Side-chain replacements in a nanobody against a ribonuclease P protein

A phenylalanine on a beta strand was the most distinctive residue of this site, which also took in neighbouring strands, loops and helical stretches. The target was the ribonuclease P protein component from an Actinomycetota bacterium, and the binder was a nanobody (VHH). All structures and effects on binding were computed rather than measured, so they may be mistaken.

Target sequence: MDVKILVFKGKQEIKFETLKKSSDFIKLNKEGKFIECGNFKLIILKSNQDIGRLRLGYIISKKIGKAVARNRIKRLIKEVFRNLEKENTVSYDILFIAKKSICNLSYPDLKNQITKSVQPILH

Starting nanobody: QVQLAESGGGLVQAGGSLRLSCAASGRLSDFVTLGWFRQAPGKERDFVAGIITEGSITYYADSVKGRFTITRDNYKNTLYLQMDSLKPEDTAVYYCKGRRYVSGSSSSYPVWGQGTLVTVSS

This is the structural model for those sequences.
Amino acid sequence: MDVKILVFKGKQEIKFETLKKSSDFIKLNKEGKFIECGNFKLIILKSNQDIGRLRLGYIISKKIGKAVARNRIKRLIKEVFRNLEKENTVSYDILFIAKKSICNLSYPDLKNQITKSVQPILH
Amino acid sequence: QVQLAESGGGLVQAGGSLRLSCAASGRLSDFVTLGWFRQAPGKERDFVAGIITEGSITYYADSVKGRFTITRDNYKNTLYLQMDSLKPEDTAVYYCKGRRYVSGSSSSYPVWGQGTLVTVSS
């Protein structure tokens, strides 16, 4: 399964790509902060690159739910991460890993869980 | 309390193959990441291969890409490293690693195996 990536600078979604570089995963595994949130898992790495961009990779497999449900989760994740407060001089790499239980959450609860888990790390 | 135990190390000629096993005392799916690291004499422990358990995303250090294959068997709770086309530079103690969370916490911790020695002679 290829990991899809969205790149944000501020609130602008500036490109979409597939994460294939082993170096990205190696850095996340070695240096990333691992966060468990009950319905999803996160790996967050503050980048040494200095330009206020956020790279969001997400894993939302077919085992999570039907396509309609998965697409709504993708849209909510994009919207939450687009609107998080970010320092202009710091870049972040974030891997979002959905758990099967994520489909049982209301969208307000999921948004709140993501915000609570991520916002303190982004300052 | 989950433990990891490696096996399958040994002496092999350059160009040969070995398969390492890492048996977990619990479910592999409880880890966020699983992987193999190695430490050659006098060197720091280096990454070899890893897997993100959700979606089974595998990734490799450049030095082993195309030669080594990480796999897992969730029924046997065992992680594998197939090592082909071995070189003397692959000589090291190989460690299995898993990373899991404390439930309800932002904390995580690694679980390491004891290591298994691989010696590749020219």

Numbering ran sequentially along each chain, with no antibody scheme applied. A script chose the replacements, and each mutant was built from and compared with the best design so far, called the reference. The first reference was the starting nanobody, which could not be placed on the target with confidence.

Mutant 1. With G55V in the nanobody's CDR2, predicted affinity fell. The replacement put a branched hydrophobic side chain where glycine had none, which generally restricts a loop's backbone. Neither version had a reliable binding mode, so no contact could explain the loss, and the starting design remained the reference.

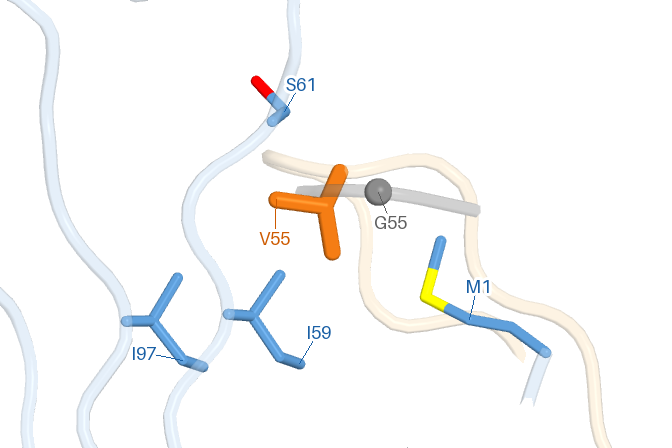
G55V, with the old residue in gray, the new side chain in orange and target residues M1, I59, S61 and I97 in blue. Throughout, dashed lines are the polar contacts of just the one model drawn; the text counts only contacts that most of the models share.

Mutant 2. K97N and S108L were made together in CDR3, and predicted affinity fell. One removed a positive charge, and the other exchanged a small hydroxyl side chain for a larger, greasy one. The nanobody's placement remained uncertain, and the effect could not be divided between the two replacements. Neither was kept.

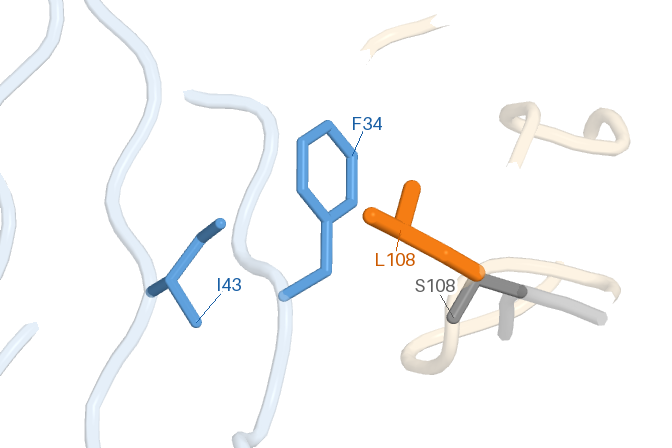
S108L beside target F34 and I43, with the old binder laid onto the new pose.

Mutant 3. G55E gave CDR2 an acidic side chain and lowered predicted affinity. Again there was no trustworthy complex to inspect. Since valine and glutamate differ so much and both did worse, the position may have needed glycine's small size or backbone freedom. G55 stayed.

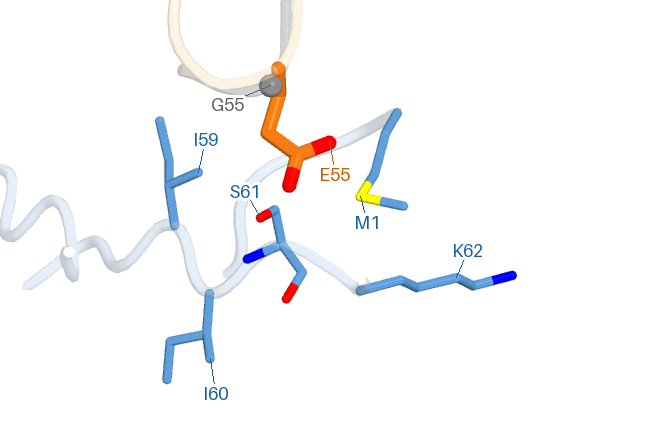
G55E with target residues M1, I59, I60, S61 and K62.

Mutant 4. Y101I in CDR3 produced a large rise in predicted affinity. Where the tyrosine design had no dependable pose, this one docked with I101 against target F34, I35 and E36. A compact, branched hydrocarbon plausibly suited that stretch of strand better than a long phenolic side chain, since it could rest against nonpolar atoms with no hydroxyl to accommodate. This mutant became the reference.

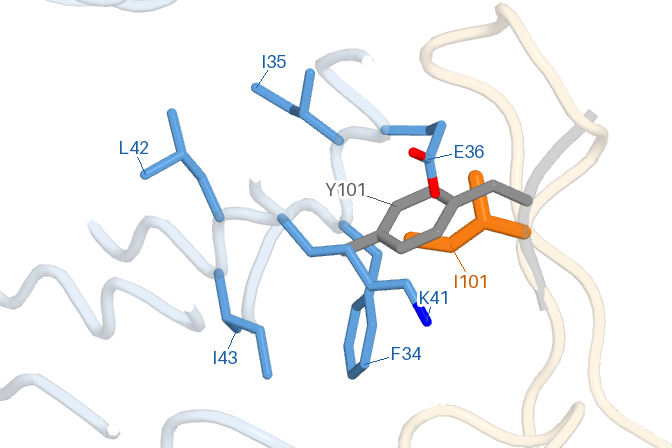
Y101I among target residues F34, I35, E36, K41, L42 and I43.

Mutant 5. When E54Y in CDR2 was combined with the CDR3 reversion I101Y, predicted affinity fell steeply. In the reference, binder E54 had rested against target I59 and I97, hydrogen-bonded to S61 and formed a salt bridge with K63, while I101 covered target F34 to E36. The mutant could no longer be positioned confidently. Losing the acid may have mattered, but undoing the previous gain could have been enough by itself. Both replacements were dropped.

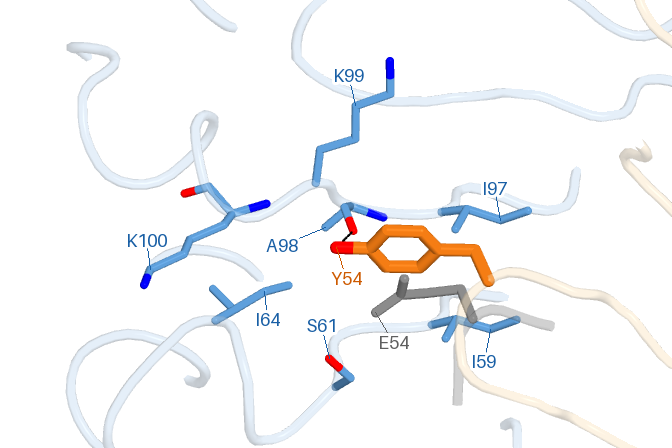
E54Y with nearby target residues, including I59, S61, I64 and I97.

Mutant 6. Predicted affinity rose with Y59F, which removed a hydroxyl from CDR2. The tyrosine had lain against target S22, F25 and I26, whereas the phenylalanine touched L19, K20, S22 and F25. Elsewhere, binder R99 gained a hydrogen bond to the backbone of target N29, and binder I57 lost contact with target F25. The hydroxyl had shown no hydrogen bond to the target, so a plain ring may have settled more comfortably on this helical patch. Y59F was carried forward alongside Y101I.

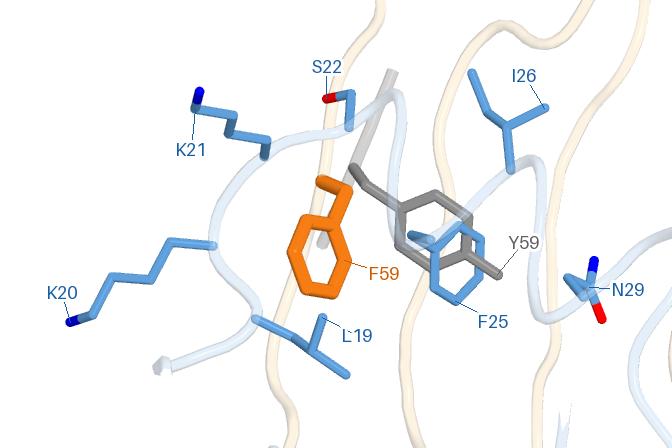
Y59F with target residues including L19, K20, S22, F25 and I26.

Mutant 7. I101Y, this time alone, brought a large fall in predicted affinity. The CDR3 tyrosine still touched target F34, I35 and E36, as isoleucine had, and it also reached K41 and hydrogen-bonded to the backbone of I35 and L42. Those contacts did not explain the loss. Fitting the larger ring or stripping water from its hydroxyl might have cost more than the new interactions returned. The reference kept I101.

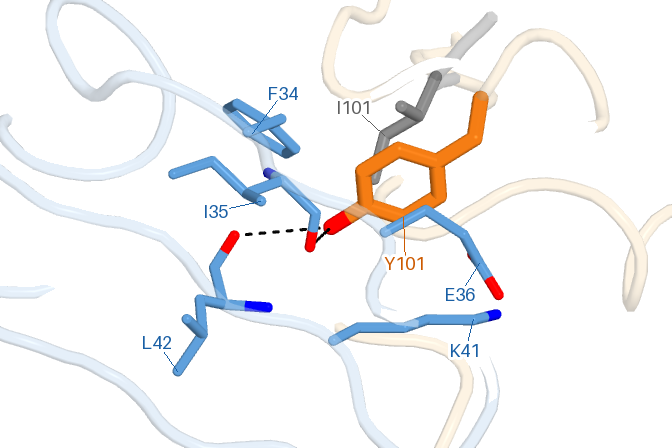
I101Y next to target F34, I35, E36, K41 and L42.

Mutant 8. S56D added a negative charge to CDR2 and left predicted affinity about level. Neither serine nor aspartate made lasting contact with the target, which probably explained why the charge counted for so little. The reference retained serine.

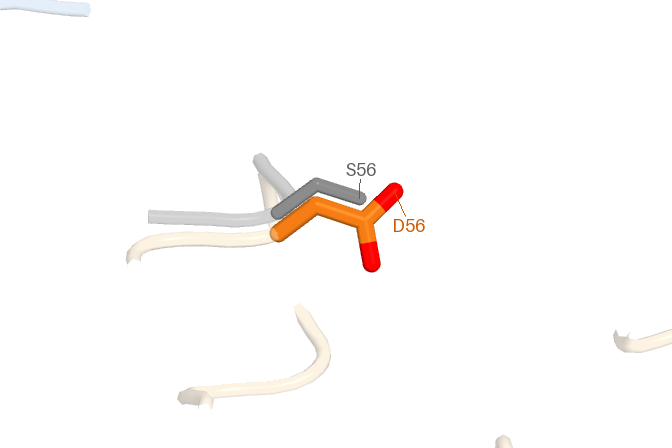
S56D, with no target residue near enough to be drawn.

Mutant 9. In CDR1, V32P made predicted affinity fall. Both valine and proline leaned on target F34, so the loss did not trace to a missing partner. Proline constrains the backbone and lacks an amide hydrogen, and either property could have disturbed the loop. Valine was retained.

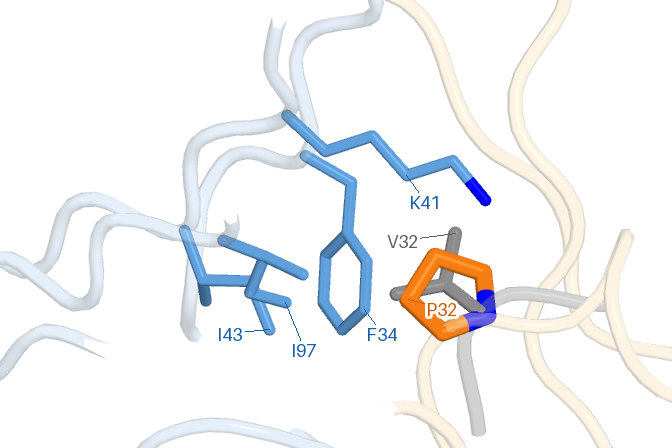
V32P with target residues F34, K41, I43 and I97.

Mutant 10. I57T in CDR2 came with P110E in CDR3, and predicted affinity rose. Binder I57 had touched target I59, while the smaller, more polar threonine sat against target F25. Position 110 had no persistent target contact as either proline or glutamate. The shift in packing was a possible cause, but so was a change in CDR3 flexibility or charge, and no mutant separated them. Both replacements entered the reference.

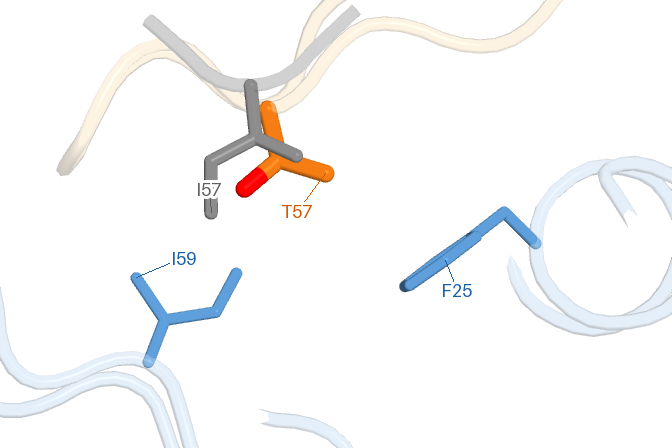
I57T shown with target F25 and I59.

Mutant 11. S56D was repeated on the updated reference, and predicted affinity was essentially unchanged. This CDR2 position again had no steady partner on the target with either side chain. Nearby, binder E54 picked up a contact with target I59, but without evident benefit. The replacement was not adopted.

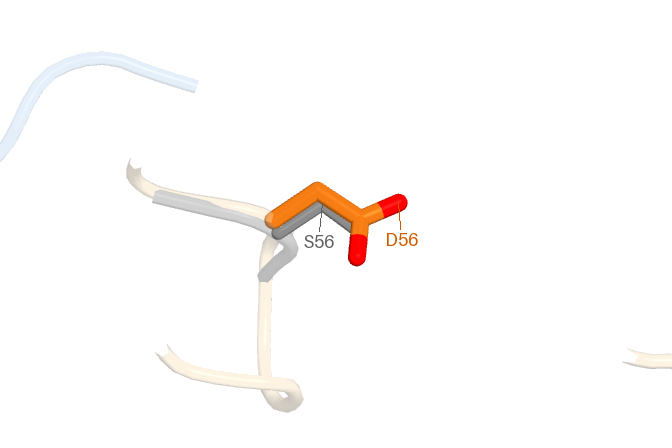
S56D on the binder, with no target residue within drawing distance.

Mutant 12. Pairing E54D in CDR2 with I101Y in CDR3 sent predicted affinity sharply down. E54 had hydrogen-bonded to target S61 and touched I97, whereas the shorter aspartate only grazed target I59 and S61. Y101 contacted target E36 and K41, hydrogen-bonding to E36, but gave up isoleucine's hold on F34 and I35. Binder V32, T33 and F47 gained contacts with target I43, F25 and S22, respectively, while the backbone of binder Y60 lost its hydrogen bond to S22. Reduced reach at 54 may have contributed, although I101Y had already caused a large fall alone. The reference stood.

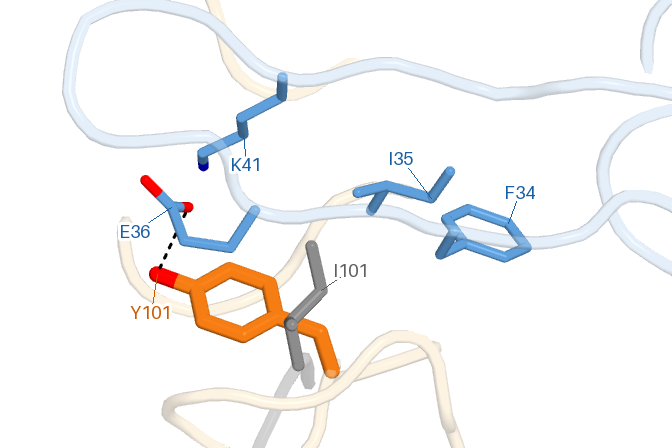
I101Y alongside target residues F34, I35, E36 and K41.

Mutant 13. After T33N in CDR1, predicted affinity fell a long way. Threonine had hydrogen-bonded to target N29 while nestling against N29 and F34, and with asparagine no convincing binding mode remained. Asparagine can form hydrogen bonds too, but it has a different reach and no methyl group, so it probably could not fill both roles. T33 was kept.

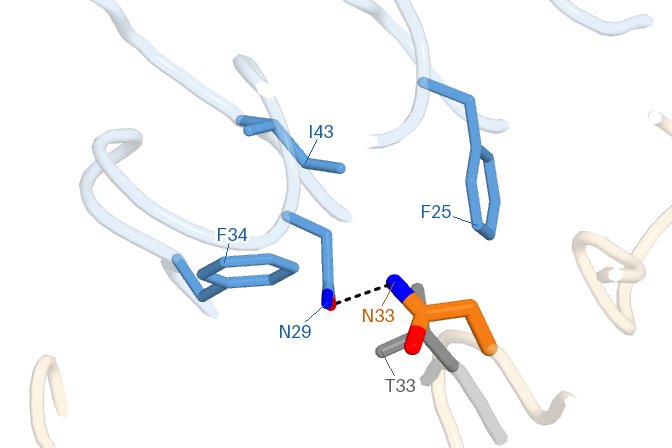
T33N with target residues F25, N29, F34 and I43.

Mutant 14. F59L exchanged a CDR2 ring for an aliphatic side chain, and the fall in predicted affinity was large. In the current reference, F59 spanned target S22, F25, I26 and N29, but leucine reached only F25. Binder T33 and F47 also came into contact with F25, without making up the difference. Hydrophobicity alone seemed insufficient where a broad, flat ring could cover successive turns of the helix. Phenylalanine stayed.

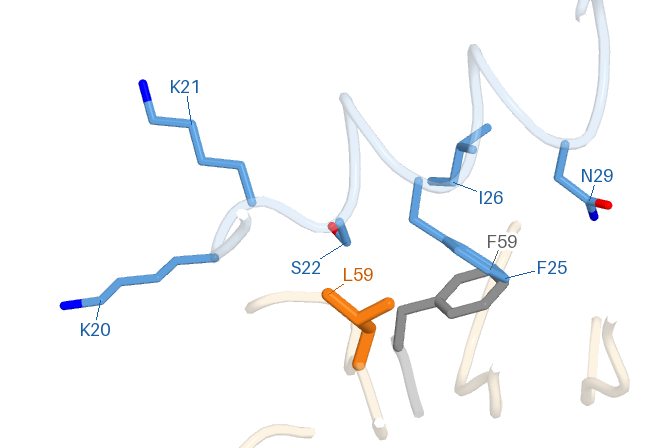
F59L beside target K20, K21, S22, F25, I26 and N29.

Mutant 15. G55V in CDR2 was tried on the current reference, and predicted affinity fell heavily. Glycine had only brushed target S61, while valine pressed against target I59 and S61. The added contact thus came with a worse result, consistent with the earlier valine and glutamate mutants. Crowding or strain in the loop was a reasonable inference, and glycine was retained.

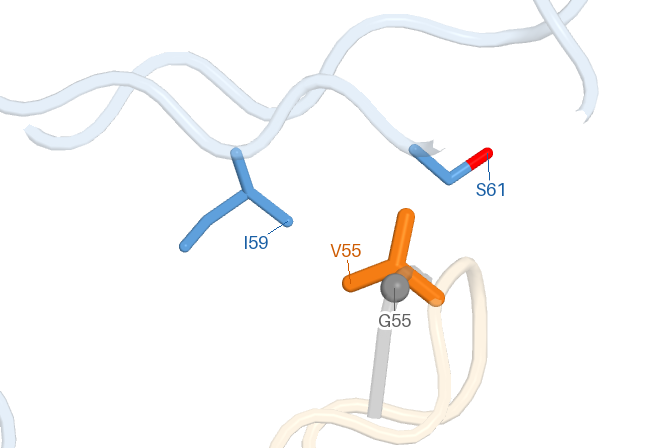
G55V next to target residues I59 and S61.

Mutant 16. Predicted affinity fell sharply when T33K placed a long, positive side chain in CDR1. The reference had threonine hydrogen-bonded to target N29 and tucked against F34, but the lysine mutant could not be docked reliably. Taken with T33N, this suggested a snug spot that needed threonine's short, branched shape as well as its polarity. The replacement was discarded.

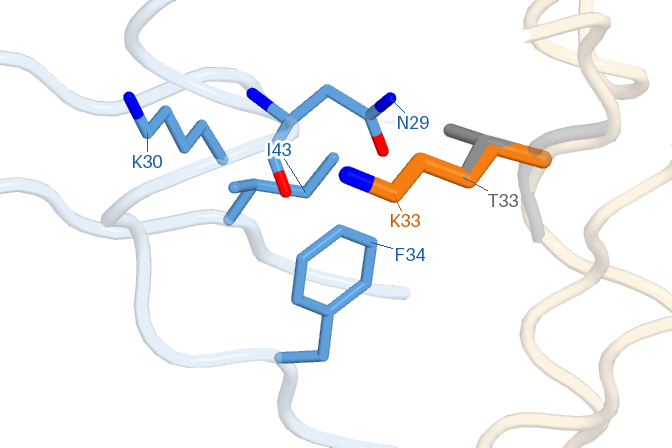
T33K, with the mutant laid onto the earlier design's pose, near target N29, K30, F34 and I43.

Mutant 17. The CDR3 replacement S108Y led to a steep fall in predicted affinity. Serine and tyrosine both touched target F34. Elsewhere, binder T33 and F47 gained contact with target F25, and binder T57 with target V3. These changes offered no clear explanation, though they hinted that the bulky ring had nudged the nanobody out of position. Leucine here had also been part of a worse mutant, albeit together with K97N. S108 remained.

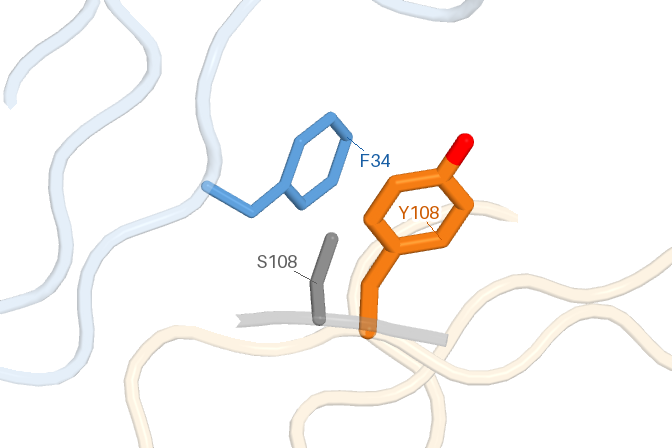
S108Y shown with target F34.

Mutant 18. With F59S in CDR2, predicted affinity fell far below that of the reference. Serine kept contact with target F25 but lost phenylalanine's contacts with S22, I26 and N29, and the backbone hydrogen bond from binder Y60 to S22 disappeared. Binder T33 newly touched target F25, and binder F47 reached S22 and F25, without compensating. As with leucine, poorer coverage of the helix was the likely cause, and F59 was kept.

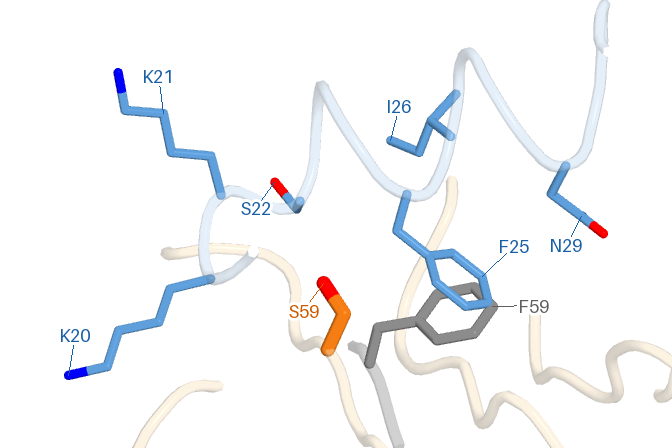
F59S among target residues K20, K21, S22, F25, I26 and N29.

The best design overall was mutant 10, which carried I57T, Y59F, Y101I and P110E. Its predicted affinity was far above that of the starting nanobody, and its interface was modelled with moderate confidence.

Final nanobody: QVQLAESGGGLVQAGGSLRLSCAASGRLSDFVTLGWFRQAPGKERDFVAGIITEGSTTFYADSVKGRFTITRDNYKNTLYLQMDSLKPEDTAVYYCKGRRIVSGSSSSYEVWGQGTLVTVSS

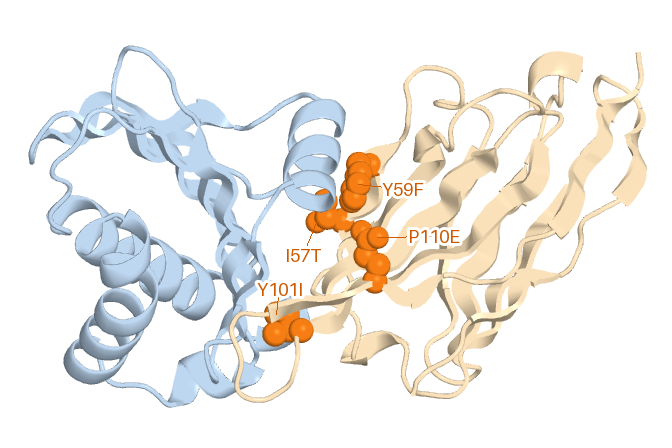
The whole final complex, with the target in pale blue, the binder in pale orange and the side chains that differ from the start as orange spheres.

For this target, the predictions favored a binder that covered both the strand around target F34 and the helix around target F25. On the strand, binder position 101 did much better with a compact, branched isoleucine than with tyrosine, and binder V32, R99 and S108 also gathered around F34. On the helix, binder position 59 preferred an aromatic ring without a hydroxyl, accompanied by packing from binder F47, I52 and T57 and a backbone hydrogen bond from Y60. Binder T33 linked the patches, with a small polar side chain that hydrogen-bonded to target N29 and touched F34.

The predictions also favored keeping glycine at binder position 55. Glutamate at 54 reached target S61, although it was never replaced on its own, and T57 and E110 were supported only as a pair. Position 56 accepted serine or aspartate about equally. The binder changes to avoid were proline at 32, asparagine or lysine at 33, an added side chain at 55, loss of the ring at 59, and tyrosine at 101 or 108, even where they created extra contacts.